# Edits to a Minibinder Against an Aspartate Aminotransferase Family Protein

The target is an aspartate aminotransferase family protein from a Verrucomicrobiota bacterium, possibly one domain of it.

Target sequence: MIEQLCENARSFARLLSEQGFQIHNDVVFNQVLTSCDDDALTRATLQNIQHSGECWCGGSTWHGRAVIRISVCDWATTPKQIERSVRAFVKARAIAAR

Starting binder sequence: SNPGDVFFVLDVKTETLVRISEEEYERLVKEYDNSGDKTVLLLDVPIPPTPEAIEKLKQETLAIARKHGIETVLIQIRN

Co-folded model of the target and the binder:
């Protein structure tokens, strides 16, 4: 069970990175620490994600930078679910950048 | 965190799983985030907090942690 969650988290992190999100941790377990290009954008992106009601992530500070801490759980068990979640992050960032 | 969540610290060397409070968990996570200690990792899972599920989680987590040189795992079980 845990191994599959960890593999799914690595897939999620890879897809986020391909979309220009920064990945701050080695994804060994099921947590991803990510950010946008700057702290203001990161915080606004998080607010948009949390406002959507898909609150499986929270804000944190990583070495003085604003980050989003994501726990990759049962809600991201298929490639399609993972892709959908990545699109939600991309959309949230696009809204925040306007 | 949700009501009913359970928190643990797993010491990999001693194979000791110790239940901790949410307050202590949050303090340790903050300390980890500030330090960047690569021997500490976080695990956040939605399993039933039964002794059988927790023991299975412990063994699976130890196996992964050893492969990657992890010394401490901070665990949140979401109920």
């Amino acid at each position: 069970m845990i191994e599959q969650l960890c593999e799914n988290a690595r897939s999620f992190a890879r897809l986020l990175s391909e979309q220009g999100f920064q990945i701050h941790n080695d994804v060994v377990f099921n947590q991803v620490l990510t950010s946008c290009d700057d702290d203001a954008l990161t915080r606004a992106t998080l607010q948009n994600i949390q406002h959507s009601g898909e609150c499986w992530c929270g804000g944190s500070t990583w070495h003085g930078r604003a980050v989003i801490r994501i726990s990759v759980c049962d809600w991201a068990t298929t490639p399609k679910q993972i892709e959908r979640s990545v699109r939600a992050f991309v959309k949230a960032r696009a809204i925040a950048a306007r | 965190s949700n009501p009913g969540d359970v928190f643990f610290v797993l010491d990999v060397k001693t194979e000791t799983l110790v239940r901790i409070s949410e307050e202590e968990y949050e303090r340790l996570v903050k300390e980890y985030d500030n330090s960047g200690d690569k021997t500490v990792l976080l695990l956040d899972v939605p399993i039933p907090p039964t002794p059988e599920a927790i023991e299975k989680l412990k063994q699976e987590t130890l196996a992964i942690a050893r492969k990657h040189g992890i010394e401490t795992v901070l665990i949140q079980i979401r109920n």

No laboratory measurement stands behind anything here; every structure and every effect on binding is computed.

## Trial 1: I64S

The parent, meaning the best design so far, was at first the starting binder. Its I64, on helix 2, packed against the target's I2 and F29. The edit put serine there.

Carrying I64S, the binder was predicted to attach to the target less firmly. The model found no reliable placement for the complex, so S64 has no contacts to describe. Serine is small and polar, probably a poor substitute for isoleucine between two greasy residues. The parent stayed as it was.

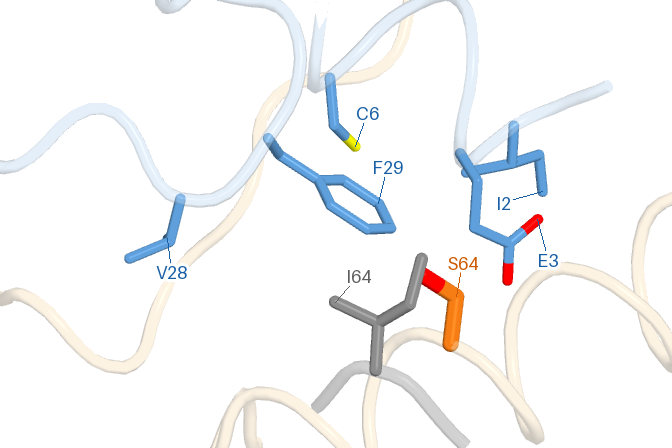
Close-up of I64S, with the old side chain in gray, the new one in orange and the target's I2, E3, C6, V28 and F29 in blue. Here and below, any dashes link polar atoms that lie close in one sampled model; the discussion ignores those that don't recur across predictions.

## Trial 2: D44R/I64V/A65G

D44, on strand 3, made a backbone hydrogen bond to the target's N30 and also hydrogen-bonded to S71. I64 packed on I2 and F29, while A65, its helix 2 neighbor, only grazed F29.

What D44R/I64V/A65G did to binding, by prediction, was leave it about as it was. R44 kept the backbone bond to N30 and lay against Q31, W56, R69 and S71, though its positive charge sat close to that of R69. V64 touched E3 and F29, and G65 still grazed F29. Gains and losses may have offset each other. The parent did not change.

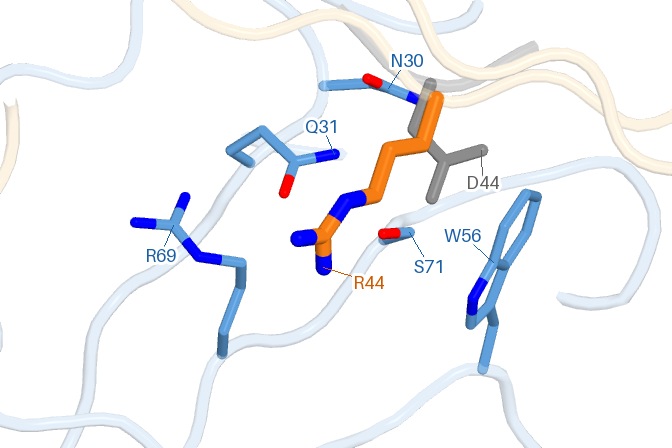
Close-up of D44R, with the target's N30, Q31, W56, R69 and S71.

## Trial 3: L57A/A65E

L57, on helix 2, packed on the target's I2. A65 sat lightly against F29. The edits shortened the first side chain and gave the second a negative charge.

Following L57A/A65E, the modelled complex showed impaired binding, with no dependable pose. Alanine offers less greasy surface to I2, and glutamate brings charge near F29; either could be to blame, and this pair cannot separate them. The parent was kept.

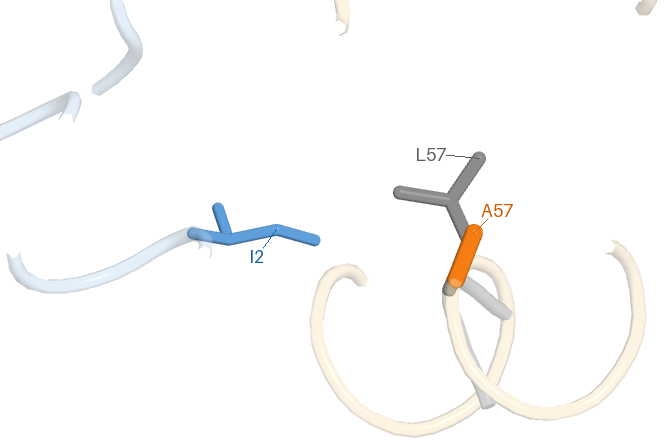
Close-up of L57A, the variant laid onto the earlier design's pose, with the target's I2.

## Trial 4: L43V/K67R/R78S

L43, on strand 3, packed on the target's I2 and F29. K67, on helix 2, had no steady partner, and R78, on strand 4, brushed S71.

The binder bearing L43V/K67R/R78S was predicted to engage the target more tightly than the parent did. All three edits were carried forward. The pose shifted: R67 formed a salt bridge with the target's E3, while V43 and S78 had no steady contact. I70 gained V28, but Y32 and D33 lost W62. The new pairing of opposite charges is a likely contributor, though the edits were not tested apart.

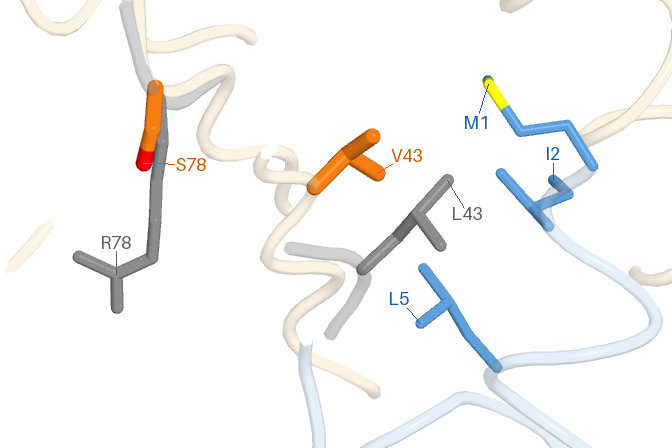
Close-up of L43V and R78S, the old binder laid onto the new pose, with the target's M1, I2 and L5.

## Trial 5: I64K

In the new parent, I64 packed on the target's I2, E3 and F29. This edit replaced it with lysine.

Carrying I64K, the binder was predicted to attach to the target far less firmly. No trustworthy arrangement emerged. Lysine's charge probably sits badly beside I2 and F29, even with the acidic E3 nearby. I64 remained in the parent.

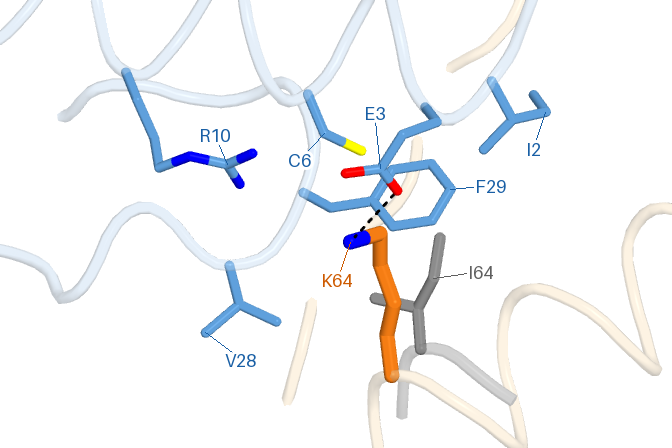
Close-up of I64K, with the target's I2, E3, C6, R10, V28 and F29.

## Trial 6: A65V

A65 made only slight contact with the target's F29. Valine at this position is greasy too, but bulkier.

What A65V did to binding, by prediction, was weaken it severely. The complex could not be placed with confidence. Since the edit stood alone, the loss belongs to it, and the added bulk is the likeliest cause. The parent kept A65.

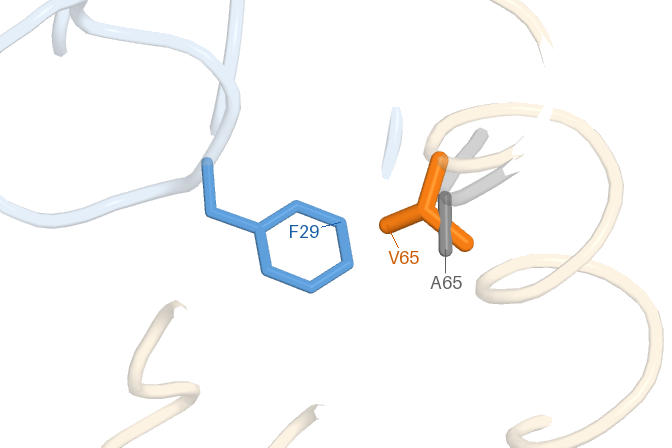
Close-up of A65V, with the target's F29.

## Trial 7: D33F/I64T

D33, on helix 1, hydrogen-bonded to the target's S60 and formed a salt bridge with R69. I64 packed on I2, E3 and F29.

Following D33F/I64T, the modelled complex showed badly impaired binding, again without a firm pose. Phenylalanine has no charge to offer R69, and threonine is more polar than isoleucine. Both changes may have hurt, in unknown shares. The parent stood.

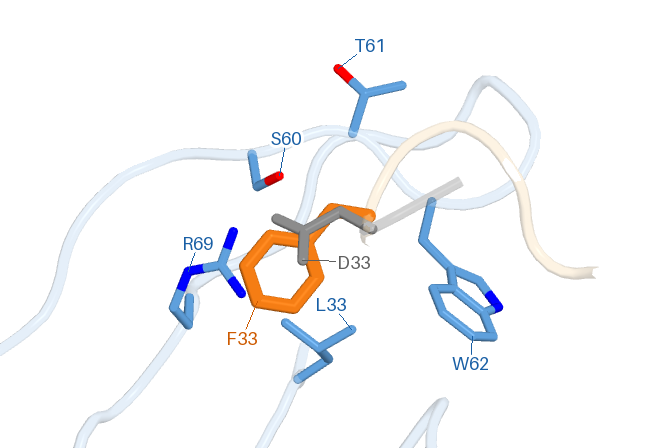
Close-up of D33F, the variant laid onto the earlier design's pose, with the target's L33, S60, T61, W62 and R69.

## Trial 8: D33W/I64T

The same two positions were edited again, with tryptophan in place of phenylalanine. The parent's contacts there were those just described.

The binder bearing D33W/I64T was predicted to engage the target far less tightly than the parent did. W33 packed on the target's L33 and R69 and made a backbone hydrogen bond to W62; T64 retained only F29. Aromatic surface seemingly did not make up for the lost negative charge, though T64 may share the blame. The parent was unchanged.

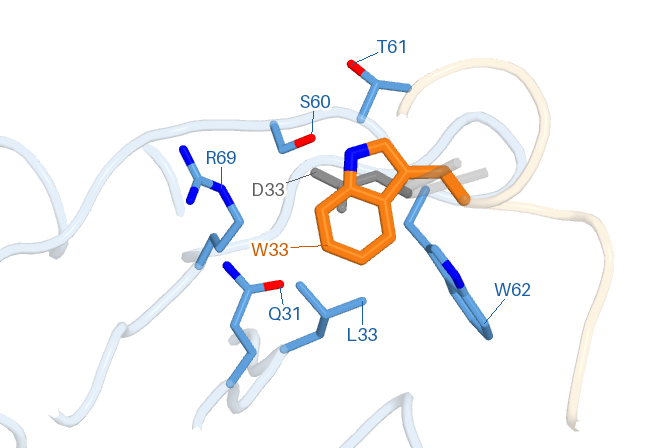
Close-up of D33W, with the target's Q31, L33, S60, T61, W62 and R69.

## Trial 9: V43S/L57H/E60D

V43 had no steady contact in this parent. L57 and E60, both on helix 2, packed on the target's I2.

Carrying V43S/L57H/E60D, the binder was predicted to attach to the target far less firmly, and the interface could not be modelled reliably. Histidine is more polar than leucine, perhaps a poorer match for I2, but three simultaneous edits leave the cause open. None was kept.

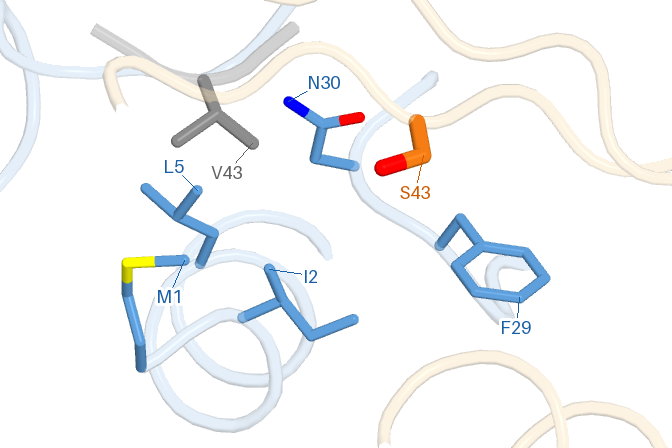
Close-up of V43S, the variant laid onto the earlier design's pose, with the target's M1, I2, L5, F29 and N30.

## Trial 10: L41Q

L41, on strand 3, packed on the target's I2. The edit exchanged this greasy side chain for a polar one of similar length.

What L41Q did to binding, by prediction, was strengthen it, and Q41 entered the parent. In a shifted pose, its side chain hydrogen-bonded to the backbone of the target's D26 while lying against V28 and F29. Y32 and D33 packed on W62 again, and K38 formed a salt bridge with D26. Glutamine probably suits the spot because it can hydrogen-bond and still cover greasy neighbors.

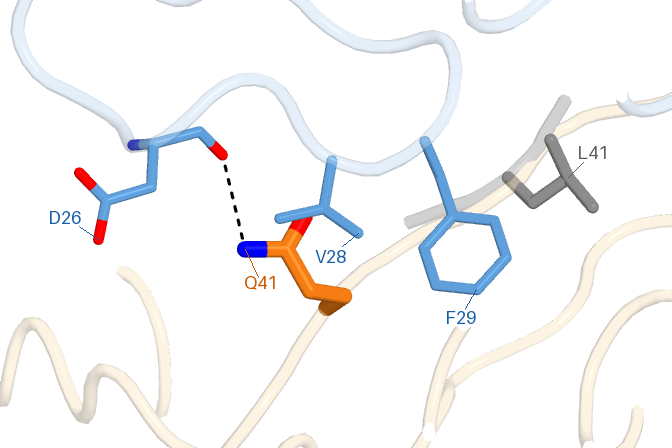
Close-up of L41Q, the old binder laid onto the new pose, with the target's D26, V28 and F29.

## Trial 11: V73A

V73, on strand 4, packed on the target's F29. Alanine trimmed it back.

Following V73A, the modelled complex showed essentially unchanged binding. A73 had no steady contact, while Q41 gained a hydrogen bond to the backbone of F29. The valine's contact was apparently expendable, perhaps because other residues also cover F29. V73 stayed in the parent.

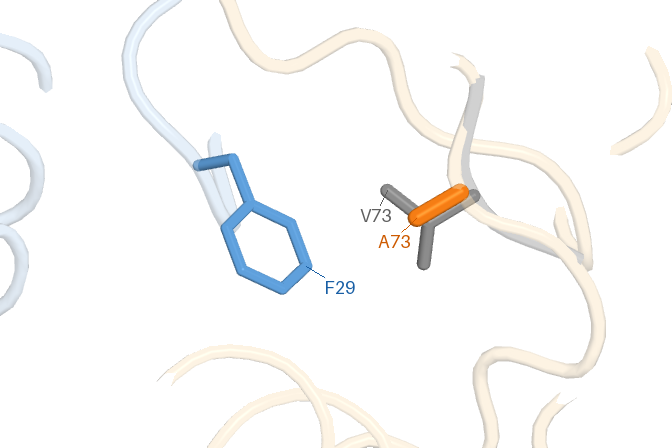
Close-up of V73A, with the target's F29.

## Trial 12: V18T/N34K/I77V

V18 and I77, on strands 2 and 4, had no steady target contact. N34, on helix 1, skimmed the target's H63.

The binder bearing V18T/N34K/I77V was predicted to engage the target about as tightly as the parent did. T18 and V77 still had no steady contact, and K34 still only skimmed H63. The salt bridge from K38 to D26 disappeared. Edits this marginal to the interface would be expected to matter little. The parent stayed.

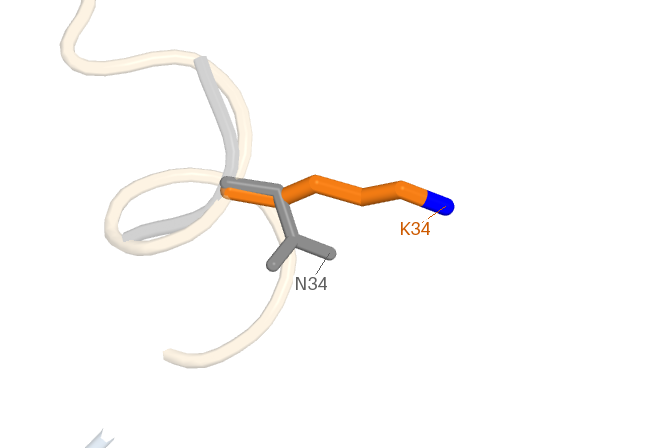
Close-up of N34K, where no target residue is close enough to be drawn.

## Trial 13: L42F/V43I/D44G

These are three neighbors on strand 3. L42 packed on the target's Q31, V43 on I2 and F29, and D44 made a backbone hydrogen bond to N30.

Carrying L42F/V43I/D44G, the binder was predicted to attach to the target with about equal firmness. F42 and I43 kept the contacts of the residues they replaced, and G44 kept the backbone bond, which needs no side chain. N34 and Q76 gained contacts with H63 and W56, while Y32 lost W62. The parent was retained.

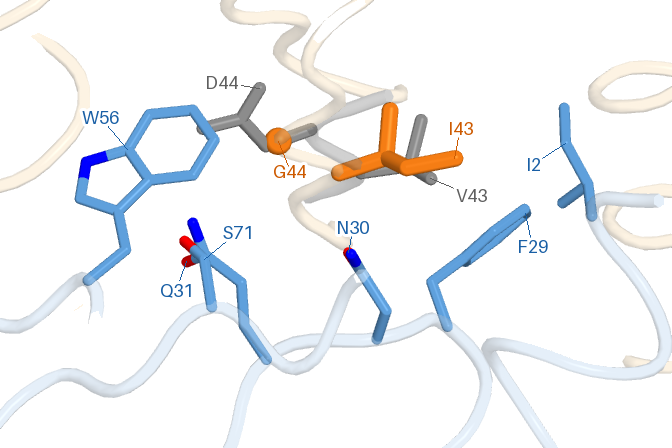
Close-up of D44G and V43I, with the target's I2, F29, N30, Q31, W56 and S71.

## Trial 14: Y32F/A65L

Y32, on helix 1, packed on the target's W62, and A65 lightly met F29. The first edit removed a hydroxyl; the second added bulk.

What Y32F/A65L did to binding, by prediction, was weaken it greatly, with no settled pose. The larger residue at 65 is a reasonable suspect, since valine alone failed there too, but F32 was not tested by itself. The parent kept both originals.

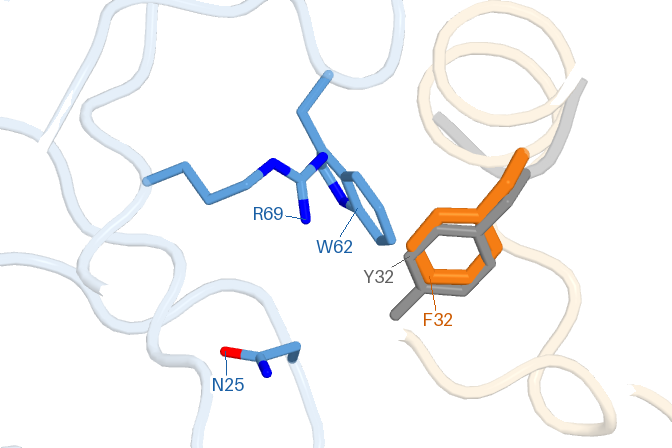
Close-up of Y32F, with the target's N25, W62 and R69.

## Trial 15: S35T/Q76Y

S35, on helix 1, made slight contact with the target's H63. Q76, on strand 4, had no steady partner.

Following S35T/Q76Y, the modelled complex showed improved binding, and both edits joined the parent. T35 met H63 as lightly as before, whereas Y76 packed on W56. The new contact between aromatic residues probably helped, though the pair was never split.

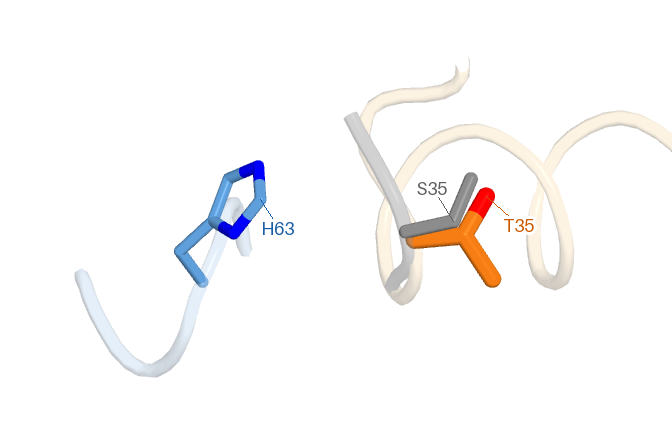
Close-up of S35T, with the target's H63.

## Trial 16: D33Y/Q41F/V43L

D33 hydrogen-bonded to the target's S60, packed on W62 and paired with R69. Q41 held the backbone of D26 and covered V28 and F29, which V43 also touched.

The binder bearing D33Y/Q41F/V43L was predicted to engage the target far less tightly than the parent did. Yet contacts were plentiful: Y33 met L33, S60, W62 and R69, with a hydrogen bond to R69; F41 packed on D26, V28 and F29; L43 reached I2 and F29. What went missing was the charge pair with R69 and the hydrogen bond from position 41, a plausible but unproven cause. The parent remained.

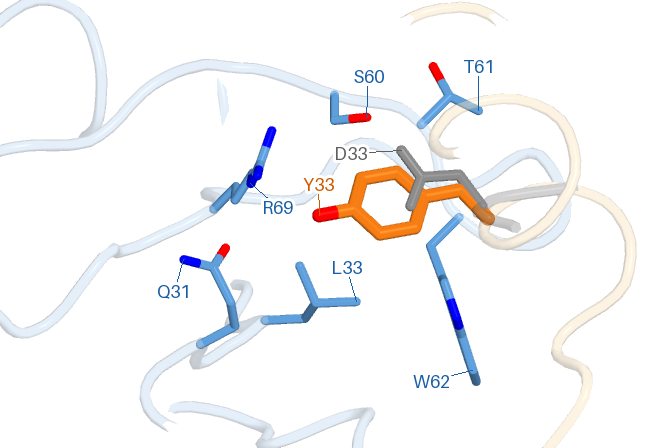
Close-up of D33Y, with the target's Q31, L33, S60, T61, W62 and R69.

## Trial 17: D44S/A65L

D44 now hydrogen-bonded to the target's Q31 and S71, besides its backbone bond to N30, and packed on W56. A65 still only grazed F29.

Carrying D44S/A65L, the binder was predicted to attach to the target far less firmly. S44 kept N30, Q31 and W56 but lost S71; L65 packed on F29, and Q41 lost its bond to D26. Bulk at 65 may again be the problem, though S44 cannot be cleared. Neither edit was kept.

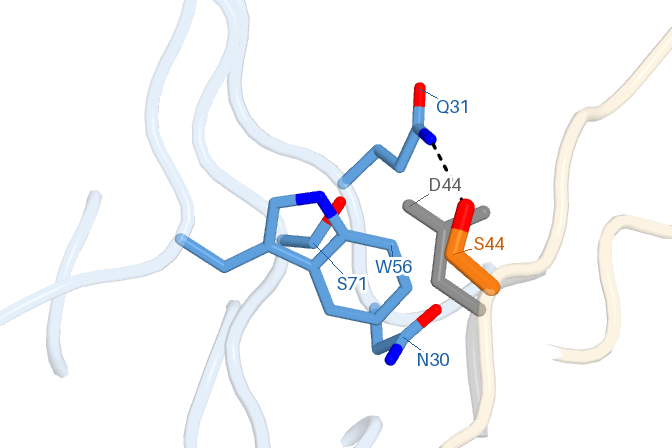
Close-up of D44S, with the target's N30, Q31, W56 and S71.

## Trial 18: H68S

H68, on helix 2, packed on the target's V28. Serine is smaller.

What H68S did to binding, by prediction, was leave it about as it was. S68 still packed on V28, so the histidine's extra size seems to add little. H68 stayed.

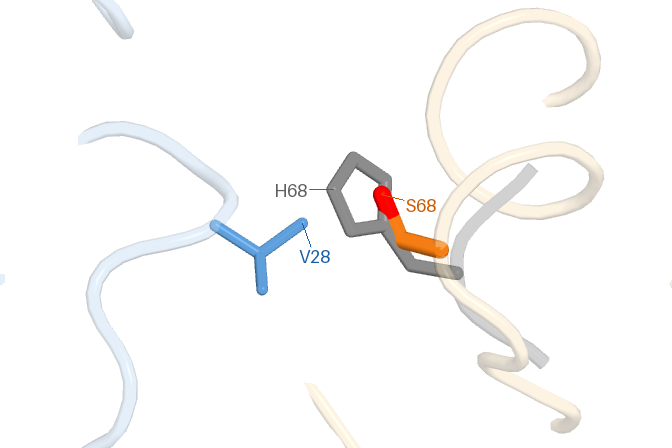
Close-up of H68S, with the target's V28.

## Trial 19: S78M

S78, near the end of strand 4, just touched the target's W56. Methionine is longer and greasier.

Following S78M, the modelled complex showed essentially unchanged binding. M78 packed on C73, but D44 lost its contact with W56; the two may have balanced out. The parent kept S78.

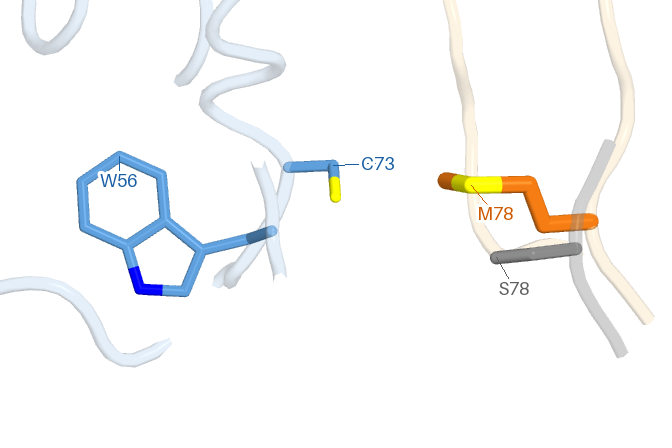
Close-up of S78M, with the target's W56 and C73.

## The best design

The parent after trial 15 was the overall best, predicted to bind far better than the start. It carries S35T, L41Q, L43V, K67R, Q76Y and R78S.

Final binder sequence: SNPGDVFFVLDVKTETLVRISEEEYERLVKEYDNTGDKTVQLVDVPIPPTPEAIEKLKQETLAIARRHGIETVLIYISN

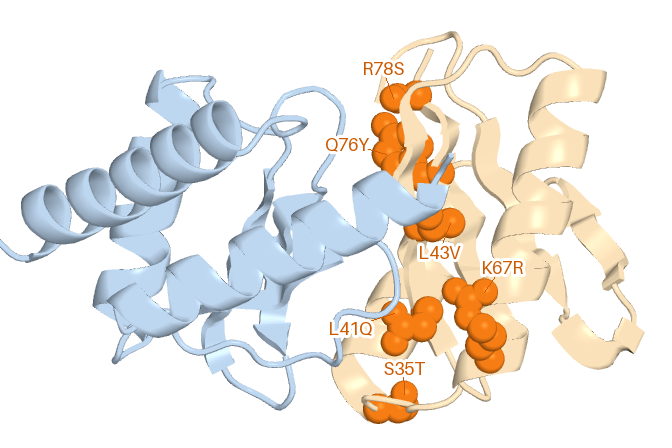
The whole final complex, target pale blue and binder pale orange, with the side chains that differ from the start as orange spheres.

## What this target wants from a binder

The predictions favor a greasy helix 2 face against the target's I2 and F29. Position 64 needs a greasy side chain: isoleucine served best, valine passed within a set, and serine and lysine each failed alone. Leucine at 57 is worth keeping, though its replacements failed only in company. Position 65 should stay small: valine alone was very costly, while glycine was tolerated within a set.

Around that core, polar partners matter. Aspartate at 33 pairs with R69, and all three aromatic replacements accompanied large losses, always beside other edits. Glutamine at 41 has the clearest support, having helped alone. Arginine at 67, facing E3, and tyrosine at 76, against W56, both arrived in improving sets and are probably useful.

Positions 68, 73 and 78 tolerated single edits, and 44 accepted arginine or glycine within sets, so they offer room for change. Above all, avoid charge at 64 and bulk at 65, and do not assume that more contacts mean stronger predicted binding.